Interviewer: The target is the bacterial divalent-cation tolerance protein CutA: MTPVIVLVTASSLDEARAIAQGVLEAKLAACANIVPGLESHYWWQGKLETAAEFLLLIKSSREQFDALSILVKQLHSYECPEIVALAPEAVEASYLKWWRDEVTSGS

The starting nanobody, numbered sequentially, is: DVQLVESGGGLVNPGGSLRLSCAASGRTISDLAVGWFRQAPGKEREFVVAIKRAGTIKDAVSLEGRFTISRDNAKNTVYLQINSLRPEDTAVYYCASSDSYGHFRVDVAEHFDYWGQGTLVTVSS

Modelled complex:
Amino acid sequence: MTPVIVLVTASSLDEARAIAQGVLEAKLAACANIVPGLESHYWWQGKLETAAEFLLLIKSSREQFDALSILVKQLHSYECPEIVALAPEAVEASYLKWWRDEVTSGS
Amino acid sequence: DVQLVESGGGLVNPGGSLRLSCAASGRTISDLAVGWFRQAPGKEREFVVAIKRAGTIKDAVSLEGRFTISRDNAKNTVYLQINSLRPEDTAVYYCASSDSYGHFRVDVAEHFDYWGQGTLVTVSS
């Protein structure tokens, strides 16, 4: 099991909570942090827009990324949600053991 | 501009089924996200189900999977299959579309650019 942190942005706290609960119940994540206060700047229909968003930090695995992405897309209201995996350089050993124990490998 | 025309509404008995159609013109339906919303008398417009441009479906969990969306690119048409109809499903059903991307939410009526006129579904009690 190769740990990854998956970044997902959500439009509301309720949506972020639904995604966090869904990925944890499916055993596709050991933990999901929700970070408020994200201000996003992006081009929308030719205009530069801003929006307040929520950032999810999802502790998952490389092996489960495709399944995680499918579930996040199903739960997400965005047409094209941001789903980006980052590989940690290192993870402290006891935390990594807990992370692996909570994420079902091979699912 | 996109024009949307709903059809297929009518009076049905509880437990019955209906298929609503949303015929699109002005744009190719596969280039659009398409959603179905409904509005019962005296209530706010409610999200039912949407199909994203890439084909992923988002539905309203409270409707227990009784509402199924599909897309026929050859006819430039989106369908709403409604099964196990209940009196509380009585509403005007609206088709909506948008070619927006990114932070566009398929379950928020205000995010859709183009709307049909609506088709009335009445479920007898």
């Amino acid at each position: 099991m190769t740990p990854v942190i998956v970044l997902v942005t959500a439009s509301s706290l309720d949506e972020a909570r639904a995604i966090a609960q869904g990925v944890l119940e499916a055993k596709l994540a050991a933990c999901a942090n929700i970070v408020p206060g994200l201000e996003s700047h992006y081009w929308w229909q030719g205009k530069l827009e801003t929006a307040a968003e929520f950032l999810l930090l999802i502790k998952s695995s490389r092996e489960q990324f495709d399944a995680l992405s499918i579930l996040v897309k199903q739960l997400h209201s965005y047409e094209c949600p941001e789903i980006v995996a980052l590989a940690p350089e290192a993870v402290e050993a006891s935390y990594l053991k807990w992370w692996r124990d909570e994420v079902t490998s091979g699912s | 501009d996109v024009q949307l025309v709903e059809s297929g509404g009518g009076l049905v008995n509880p437990g019955g089924s209906l298929r609503l159609s949303c015929a699109a013109s002005g744009r190719t339906i596969s280039d659009l996200a398409v959603g179905w919303f409904r509005q019962a008398p005296g209530k706010e417009r409610e999200f039912v189900v949407a199909i994203k441009r890439a084909g992923t479906i988002k539905d309203a969990v409270s409707l227990e999977g009784r509402f199924t969306i599909s897309r026929d690119n050859a006819k430039n048409t989106v369908y709403l299959q409604i099964n196990s109809l209940r009196p509380e499903d009585t509403a005007v059903y609206y088709c909506a579309s948008s070619d927006s991307y990114g932070h566009f939410r398929v379950d928020v009526a205000e995010h859709f650019d183009y709307w049909g006129q609506g088709t009335l579904v009445t479920v007898s009690s």

Designer: Every structure and outcome here comes from a computer prediction, with nothing measured in a lab.

Interviewer: What does p.Arg105His do in the binder's CDR3 loop?

Designer: Computed binding goes down, so the starting design remains the running best. Arg105 hydrogen-bonds to target Ser11 and Ser77 and rests against both, as well as Tyr78. The mutant cannot be placed reliably on the target, perhaps because histidine lacks the reach for those bonds.

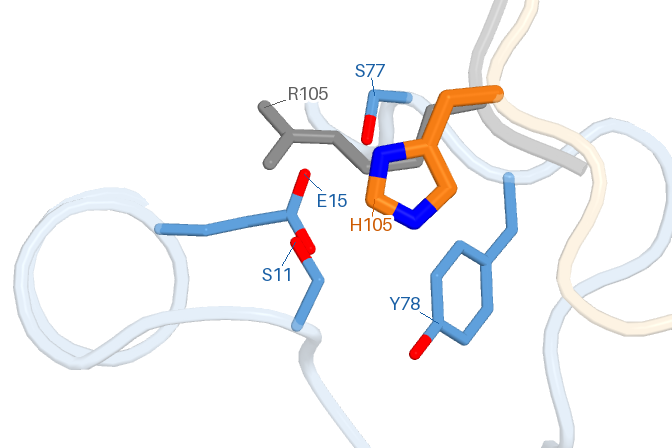
The p.Arg105His change, with the old side chain in gray, the new in orange, and target Ser11, Glu15, Ser77 and Tyr78 in blue. Dashes in these pictures mark polar contacts in a single prediction; some don't hold up in repeat predictions, and the text doesn't count them.

Interviewer: What about p.Asp99Trp + p.Asp113Ser, also in CDR3?

Designer: The prediction is about level, and neither change is kept. Position 99 has no stable target contact either way, while Ser113 loses the aspartate's hydrogen bond to target Gln45. Binder Arg53 also trades its salt bridge with target Glu79 for packing.

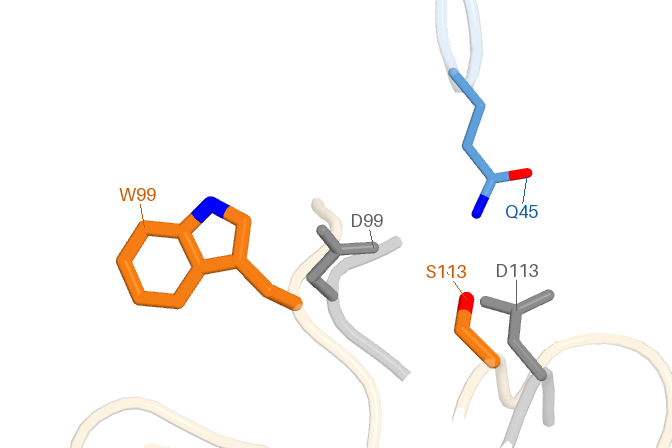
The p.Asp99Trp + p.Asp113Ser changes, with target Gln45.

Interviewer: And p.Tyr101Pro in the same loop?

Designer: Computed binding hardly moves, so tyrosine stays. Its ring lies against target Glu79 and Cys80, whereas proline only grazes Trp44. That suggests the tyrosine's packing contributes little.

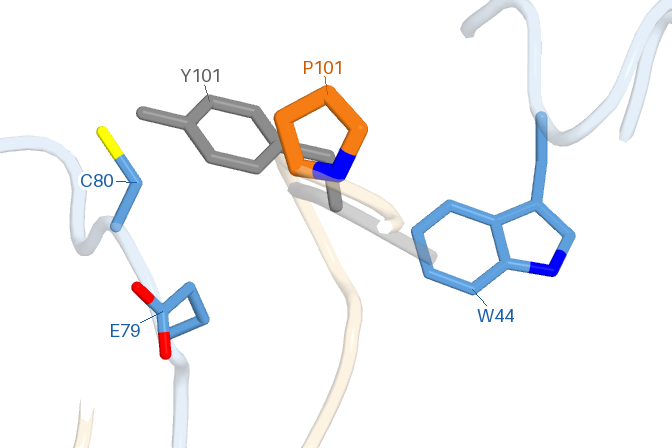
The p.Tyr101Pro change, with target Trp44, Glu79 and Cys80.

Interviewer: Next door, how does p.Ser100Phe fare?

Designer: It roughly ties with the running best and is set aside. Serine touches target Trp44 and hydrogen-bonds to Gln45, while phenylalanine merely brushes Glu79. Those serine contacts appear dispensable.

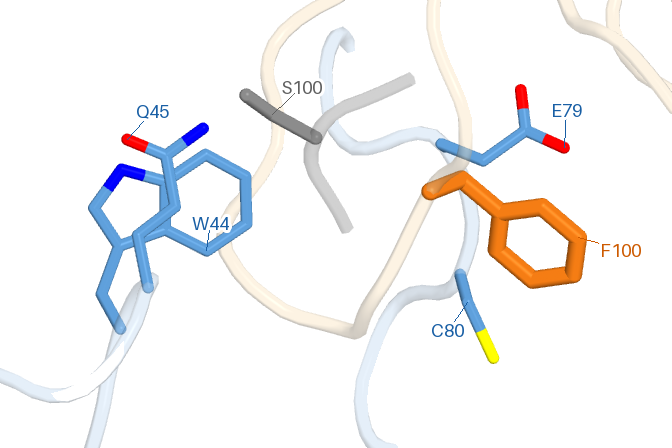
The p.Ser100Phe change, with target Trp44, Gln45, Glu79 and Cys80.

Interviewer: What happens with p.Tyr101Arg + p.Gly102Arg in CDR3?

Designer: This mutant comes out ahead in the prediction and becomes the running best. Position 101 leaves target Glu79 and Cys80 to lie against Trp44 and form a salt bridge with Glu49. Where Gly102 scarcely met the target, Arg102 hydrogen-bonds to Thr9, packs against Tyr42 and pairs with Glu53 and Glu82. Binder Ser100 also switches its hydrogen bond from target Gln45 to Glu79. Long, positive side chains probably suit this aromatic, acidic patch, though neither change can take the credit alone.

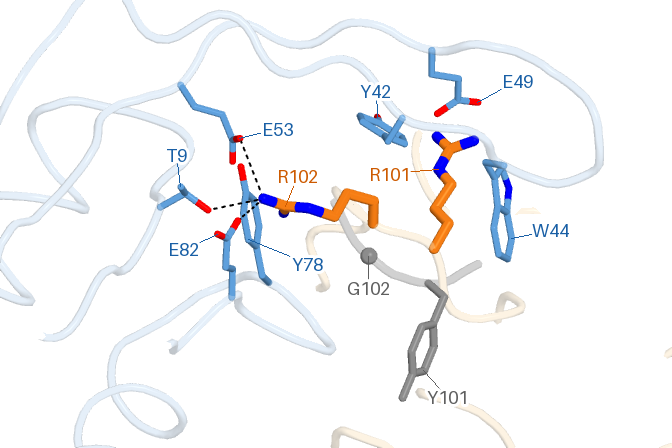
The p.Tyr101Arg + p.Gly102Arg changes, with target residues including Tyr42, Trp44, Glu49, Glu53 and Glu82.

Interviewer: Over in CDR2, what does p.Lys58Tyr do?

Designer: Computed binding goes up, and the change is carried forward. Lysine hydrogen-bonds to the backbone of target Leu75 and touches Ser77. Tyrosine gives up that bond but lies across Leu75, His76 and Ser77, so its broad ring seems to fit this surface better.

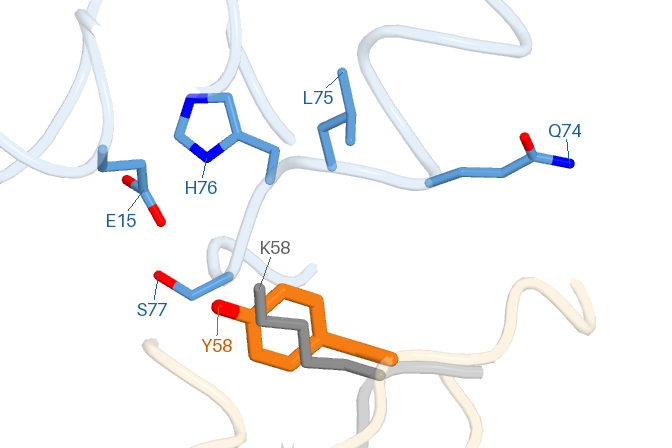
The p.Lys58Tyr change, with target residues including Leu75, His76 and Ser77.

Interviewer: How about p.Ser100Arg + p.Arg102Tyr in CDR3?

Designer: The prediction is about even, leaving the running best as it is. Tyr102 loses the arginine's contacts with target Tyr42 and Glu82. Arg100 gives up serine's bond to target Glu79 and takes over Trp44 and Glu49 from binder Arg101. The contacts don't explain why these losses cost so little.

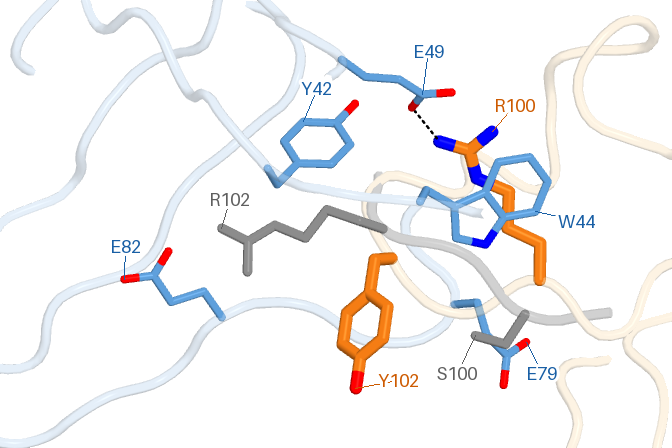
The p.Ser100Arg + p.Arg102Tyr changes, with target Tyr42, Trp44, Glu49, Glu79 and Glu82.

Interviewer: And p.Ser98Gly + p.His103Asn, in that loop too?

Designer: The pair comes out ahead in the prediction, and both join the running best. Position 98 has no lasting target contact before or after. His103 touches target Tyr42, Ala51, Glu53 and Tyr78 and hydrogen-bonds to Glu53, while asparagine keeps only Tyr78. Losing contacts doesn't account for a gain. A flexible glycine and a smaller residue at 103 might help the loop settle, but their effects can't be separated.

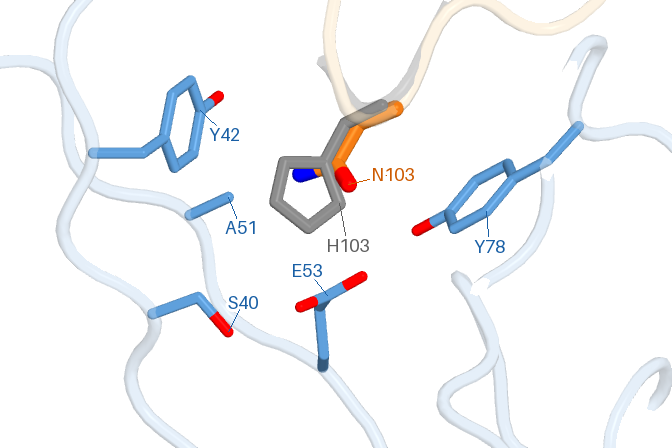
The p.His103Asn change, with target Ser40, Tyr42, Ala51, Glu53 and Tyr78.

Interviewer: What does p.Phe112Tyr do, farther along CDR3?

Designer: Computed binding is essentially unchanged, and phenylalanine stays. Neither ring makes steady contact with the target, so the added hydroxyl has no evident partner there.

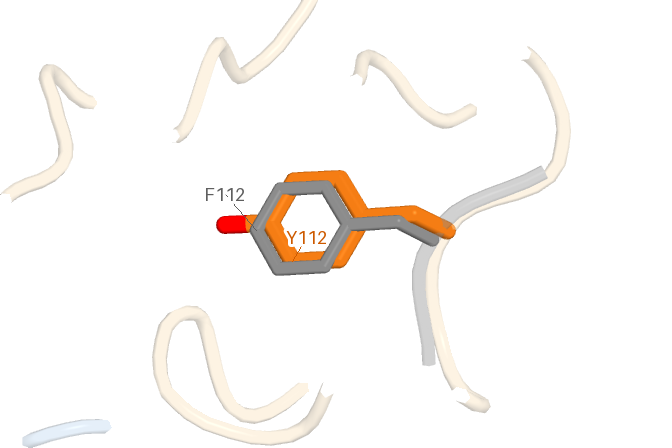
The p.Phe112Tyr change, with no target residue close enough to draw.

Interviewer: What about the CDR3 pair p.Arg102Pro + p.Phe104Tyr?

Designer: It comes out behind in the prediction and is dropped. Pro102 still meets target Tyr42 and adds Trp44, but cannot form arginine's salt bridges to Glu53 and Glu82. Tyr104 keeps the backbone hydrogen bond with target Glu79 but loses phenylalanine's packing there. Either loss could matter, as could proline's rigidity.

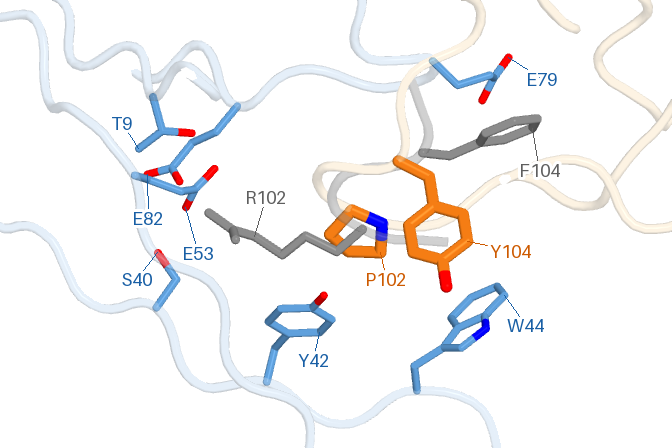
The p.Arg102Pro + p.Phe104Tyr changes, with target residues including Tyr42, Trp44, Glu53, Glu79 and Glu82.

Interviewer: How does p.Lys52Tyr + p.Arg101Ile fare, spanning CDR2 and CDR3?

Designer: Computed binding goes down sharply, so neither is kept. Lys52 hydrogen-bonds to the backbone of target Lys73, His76 and Tyr78, while binder Arg101 engages target Trp44 and Glu49. The mutant has no trustworthy bound arrangement. A tyrosine probably cannot replace lysine's compact amino group among those backbone oxygens, and isoleucine has no charge to offer Glu49, but the blame can't be divided.

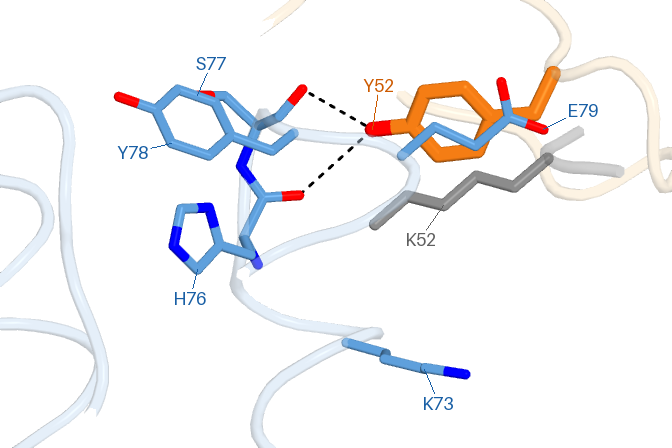
The p.Lys52Tyr change, with target Lys73, His76, Ser77, Tyr78 and Glu79.

Interviewer: And p.Arg101Pro + p.Val106Tyr, both in CDR3?

Designer: The prediction puts this mutant far behind, and the running best stands. Val106 pairs backbone to backbone with target Ser77 and rests on Glu79, and binder Arg101 reaches target Trp44 and Glu49. The mutant's placement is too uncertain to read contacts from. Tyrosine may be too bulky for that close backbone pairing. Proline at 101 is tolerated in the starting design, but here it replaces arginine in an altered loop, so it may contribute too.

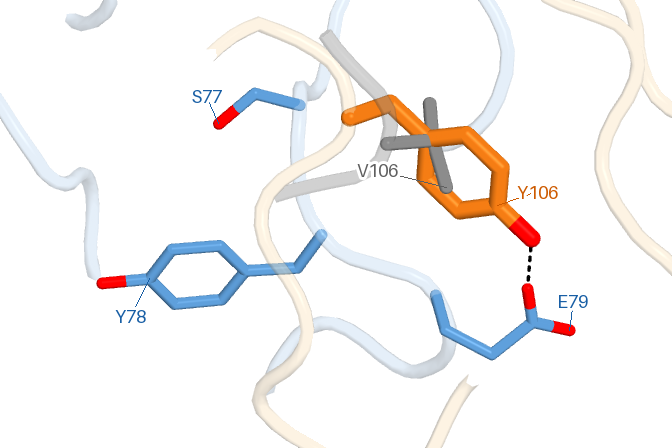
The p.Val106Tyr change, with target Ser77, Tyr78 and Glu79.

Interviewer: What does p.Ala54Asp do in CDR2?

Designer: Computed binding goes up, making this the running best. Alanine has no stable target contact, whereas aspartate forms a salt bridge with Lys73 on a target helix. That added charge pair is the likely reason.

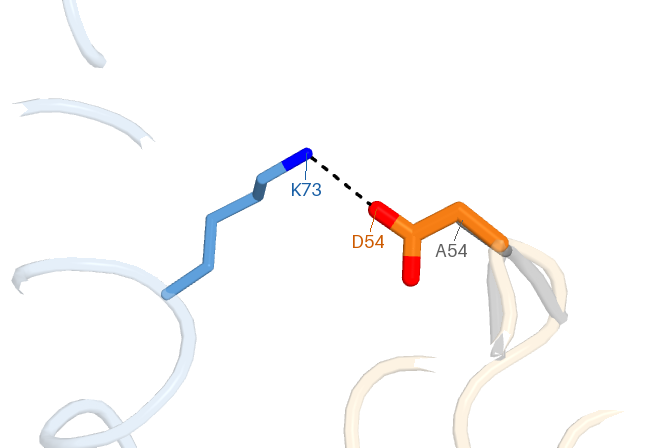
The p.Ala54Asp change, with target Lys73.

Interviewer: How about p.Ser100Lys + p.Arg102Ile in CDR3?

Designer: This one comes out behind in the prediction and isn't kept. Lys100 exchanges serine's hydrogen bond to target Glu79 for packing against Trp44 and a salt bridge with Glu49. Ile102 still touches target Tyr42 but loses the bridges to Glu53 and Glu82. That loss may hurt, although the mutant with Arg100 and Tyr102 holds level without a charge at 102, so context seems to matter.

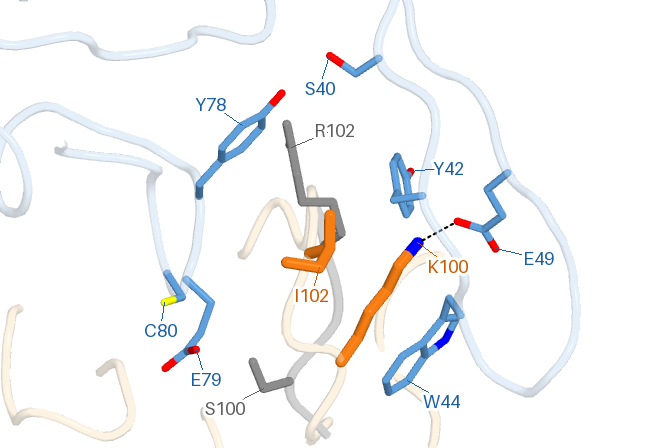
The p.Ser100Lys + p.Arg102Ile changes, with target residues including Tyr42, Trp44, Glu49 and Glu79.

Interviewer: What happens with p.Ala109Glu, in the same loop?

Designer: Computed binding goes down, so alanine stays. Neither residue contacts the target steadily, yet the loop's other contacts shift. Binder Asp99 gains hydrogen bonds to target Trp44 and Gln45, while binder Ser100, Arg101 and Arg102 lose interactions with target Glu79, Trp44 and Glu53, respectively. The effect looks indirect, perhaps from a negative charge disturbing this arginine-rich loop.

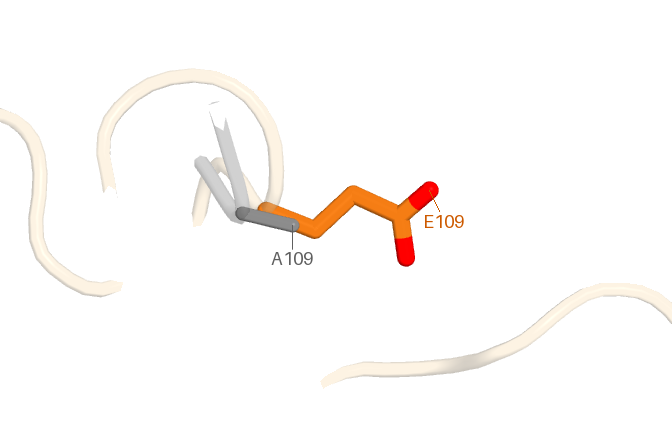
The p.Ala109Glu change, with no target residue near enough to show.

Interviewer: And p.Arg105His + p.Asp107Leu in CDR3?

Designer: It comes out far behind in the prediction and is discarded. His105 still touches target Tyr78 but loses arginine's hydrogen bond and packing with Ser77. Leu107 settles against that serine, which aspartate only skims. Histidine also lowers computed binding on its own in the starting design, so it is a likely contributor, while leucine's share is unknown.

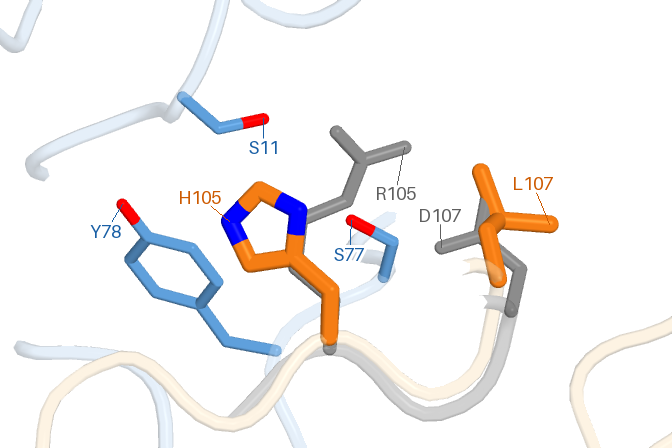
The p.Arg105His + p.Asp107Leu changes, with target Ser11, Ser77 and Tyr78.

Interviewer: Which design is best overall?

Designer: The one carrying p.Ala54Asp + p.Lys58Tyr + p.Ser98Gly + p.Tyr101Arg + p.Gly102Arg + p.His103Asn. It comes out far ahead of the start in the prediction, with a confidently modelled interface.

Its sequence is: DVQLVESGGGLVNPGGSLRLSCAASGRTISDLAVGWFRQAPGKEREFVVAIKRDGTIYDAVSLEGRFTISRDNAKNTVYLQINSLRPEDTAVYYCASGDSRRNFRVDVAEHFDYWGQGTLVTVSS

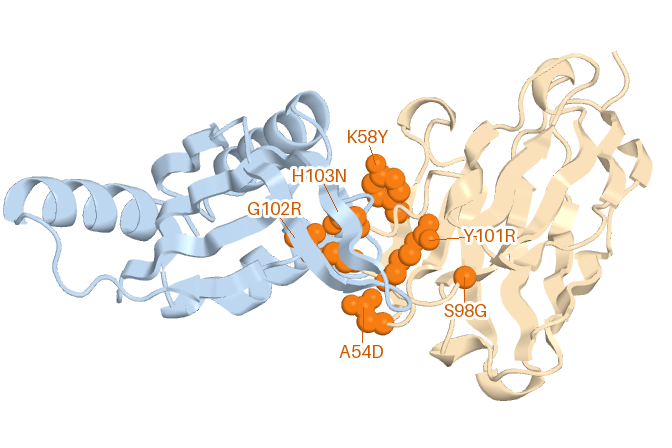
The whole final complex, with the target pale blue, the binder pale orange, and side chains that differ from the start as orange spheres.

Interviewer: So what does this target want from a binder?

Designer: The predictions favor gripping the target stretch from Lys73 to Glu79 with both CDR2 and CDR3. In CDR2, that means lysine at 52 for the target's exposed backbone, an acid at 54 for Lys73, and an aromatic ring at 58 over Leu75 to Ser77, with binder Arg53 pairing with target Glu79. In CDR3, Phe104 and Val106 make backbone hydrogen bonds to target Glu79 and Ser77, and a long hydrogen-bond donor, arginine, suits position 105.

They also favor the arginine pair at binder 101 and 102, facing target Tyr42, Trp44 and the nearby glutamates, and the combination of Gly98 and Asn103. The single changes at binder 100 and 112 make little difference.

The predictions argue against histidine at binder 105 and glutamate at 109, even though the latter makes no steady target contact. On the less direct evidence of paired changes, they also discourage bulky rings at 52 or 106, and proline or isoleucine at 102.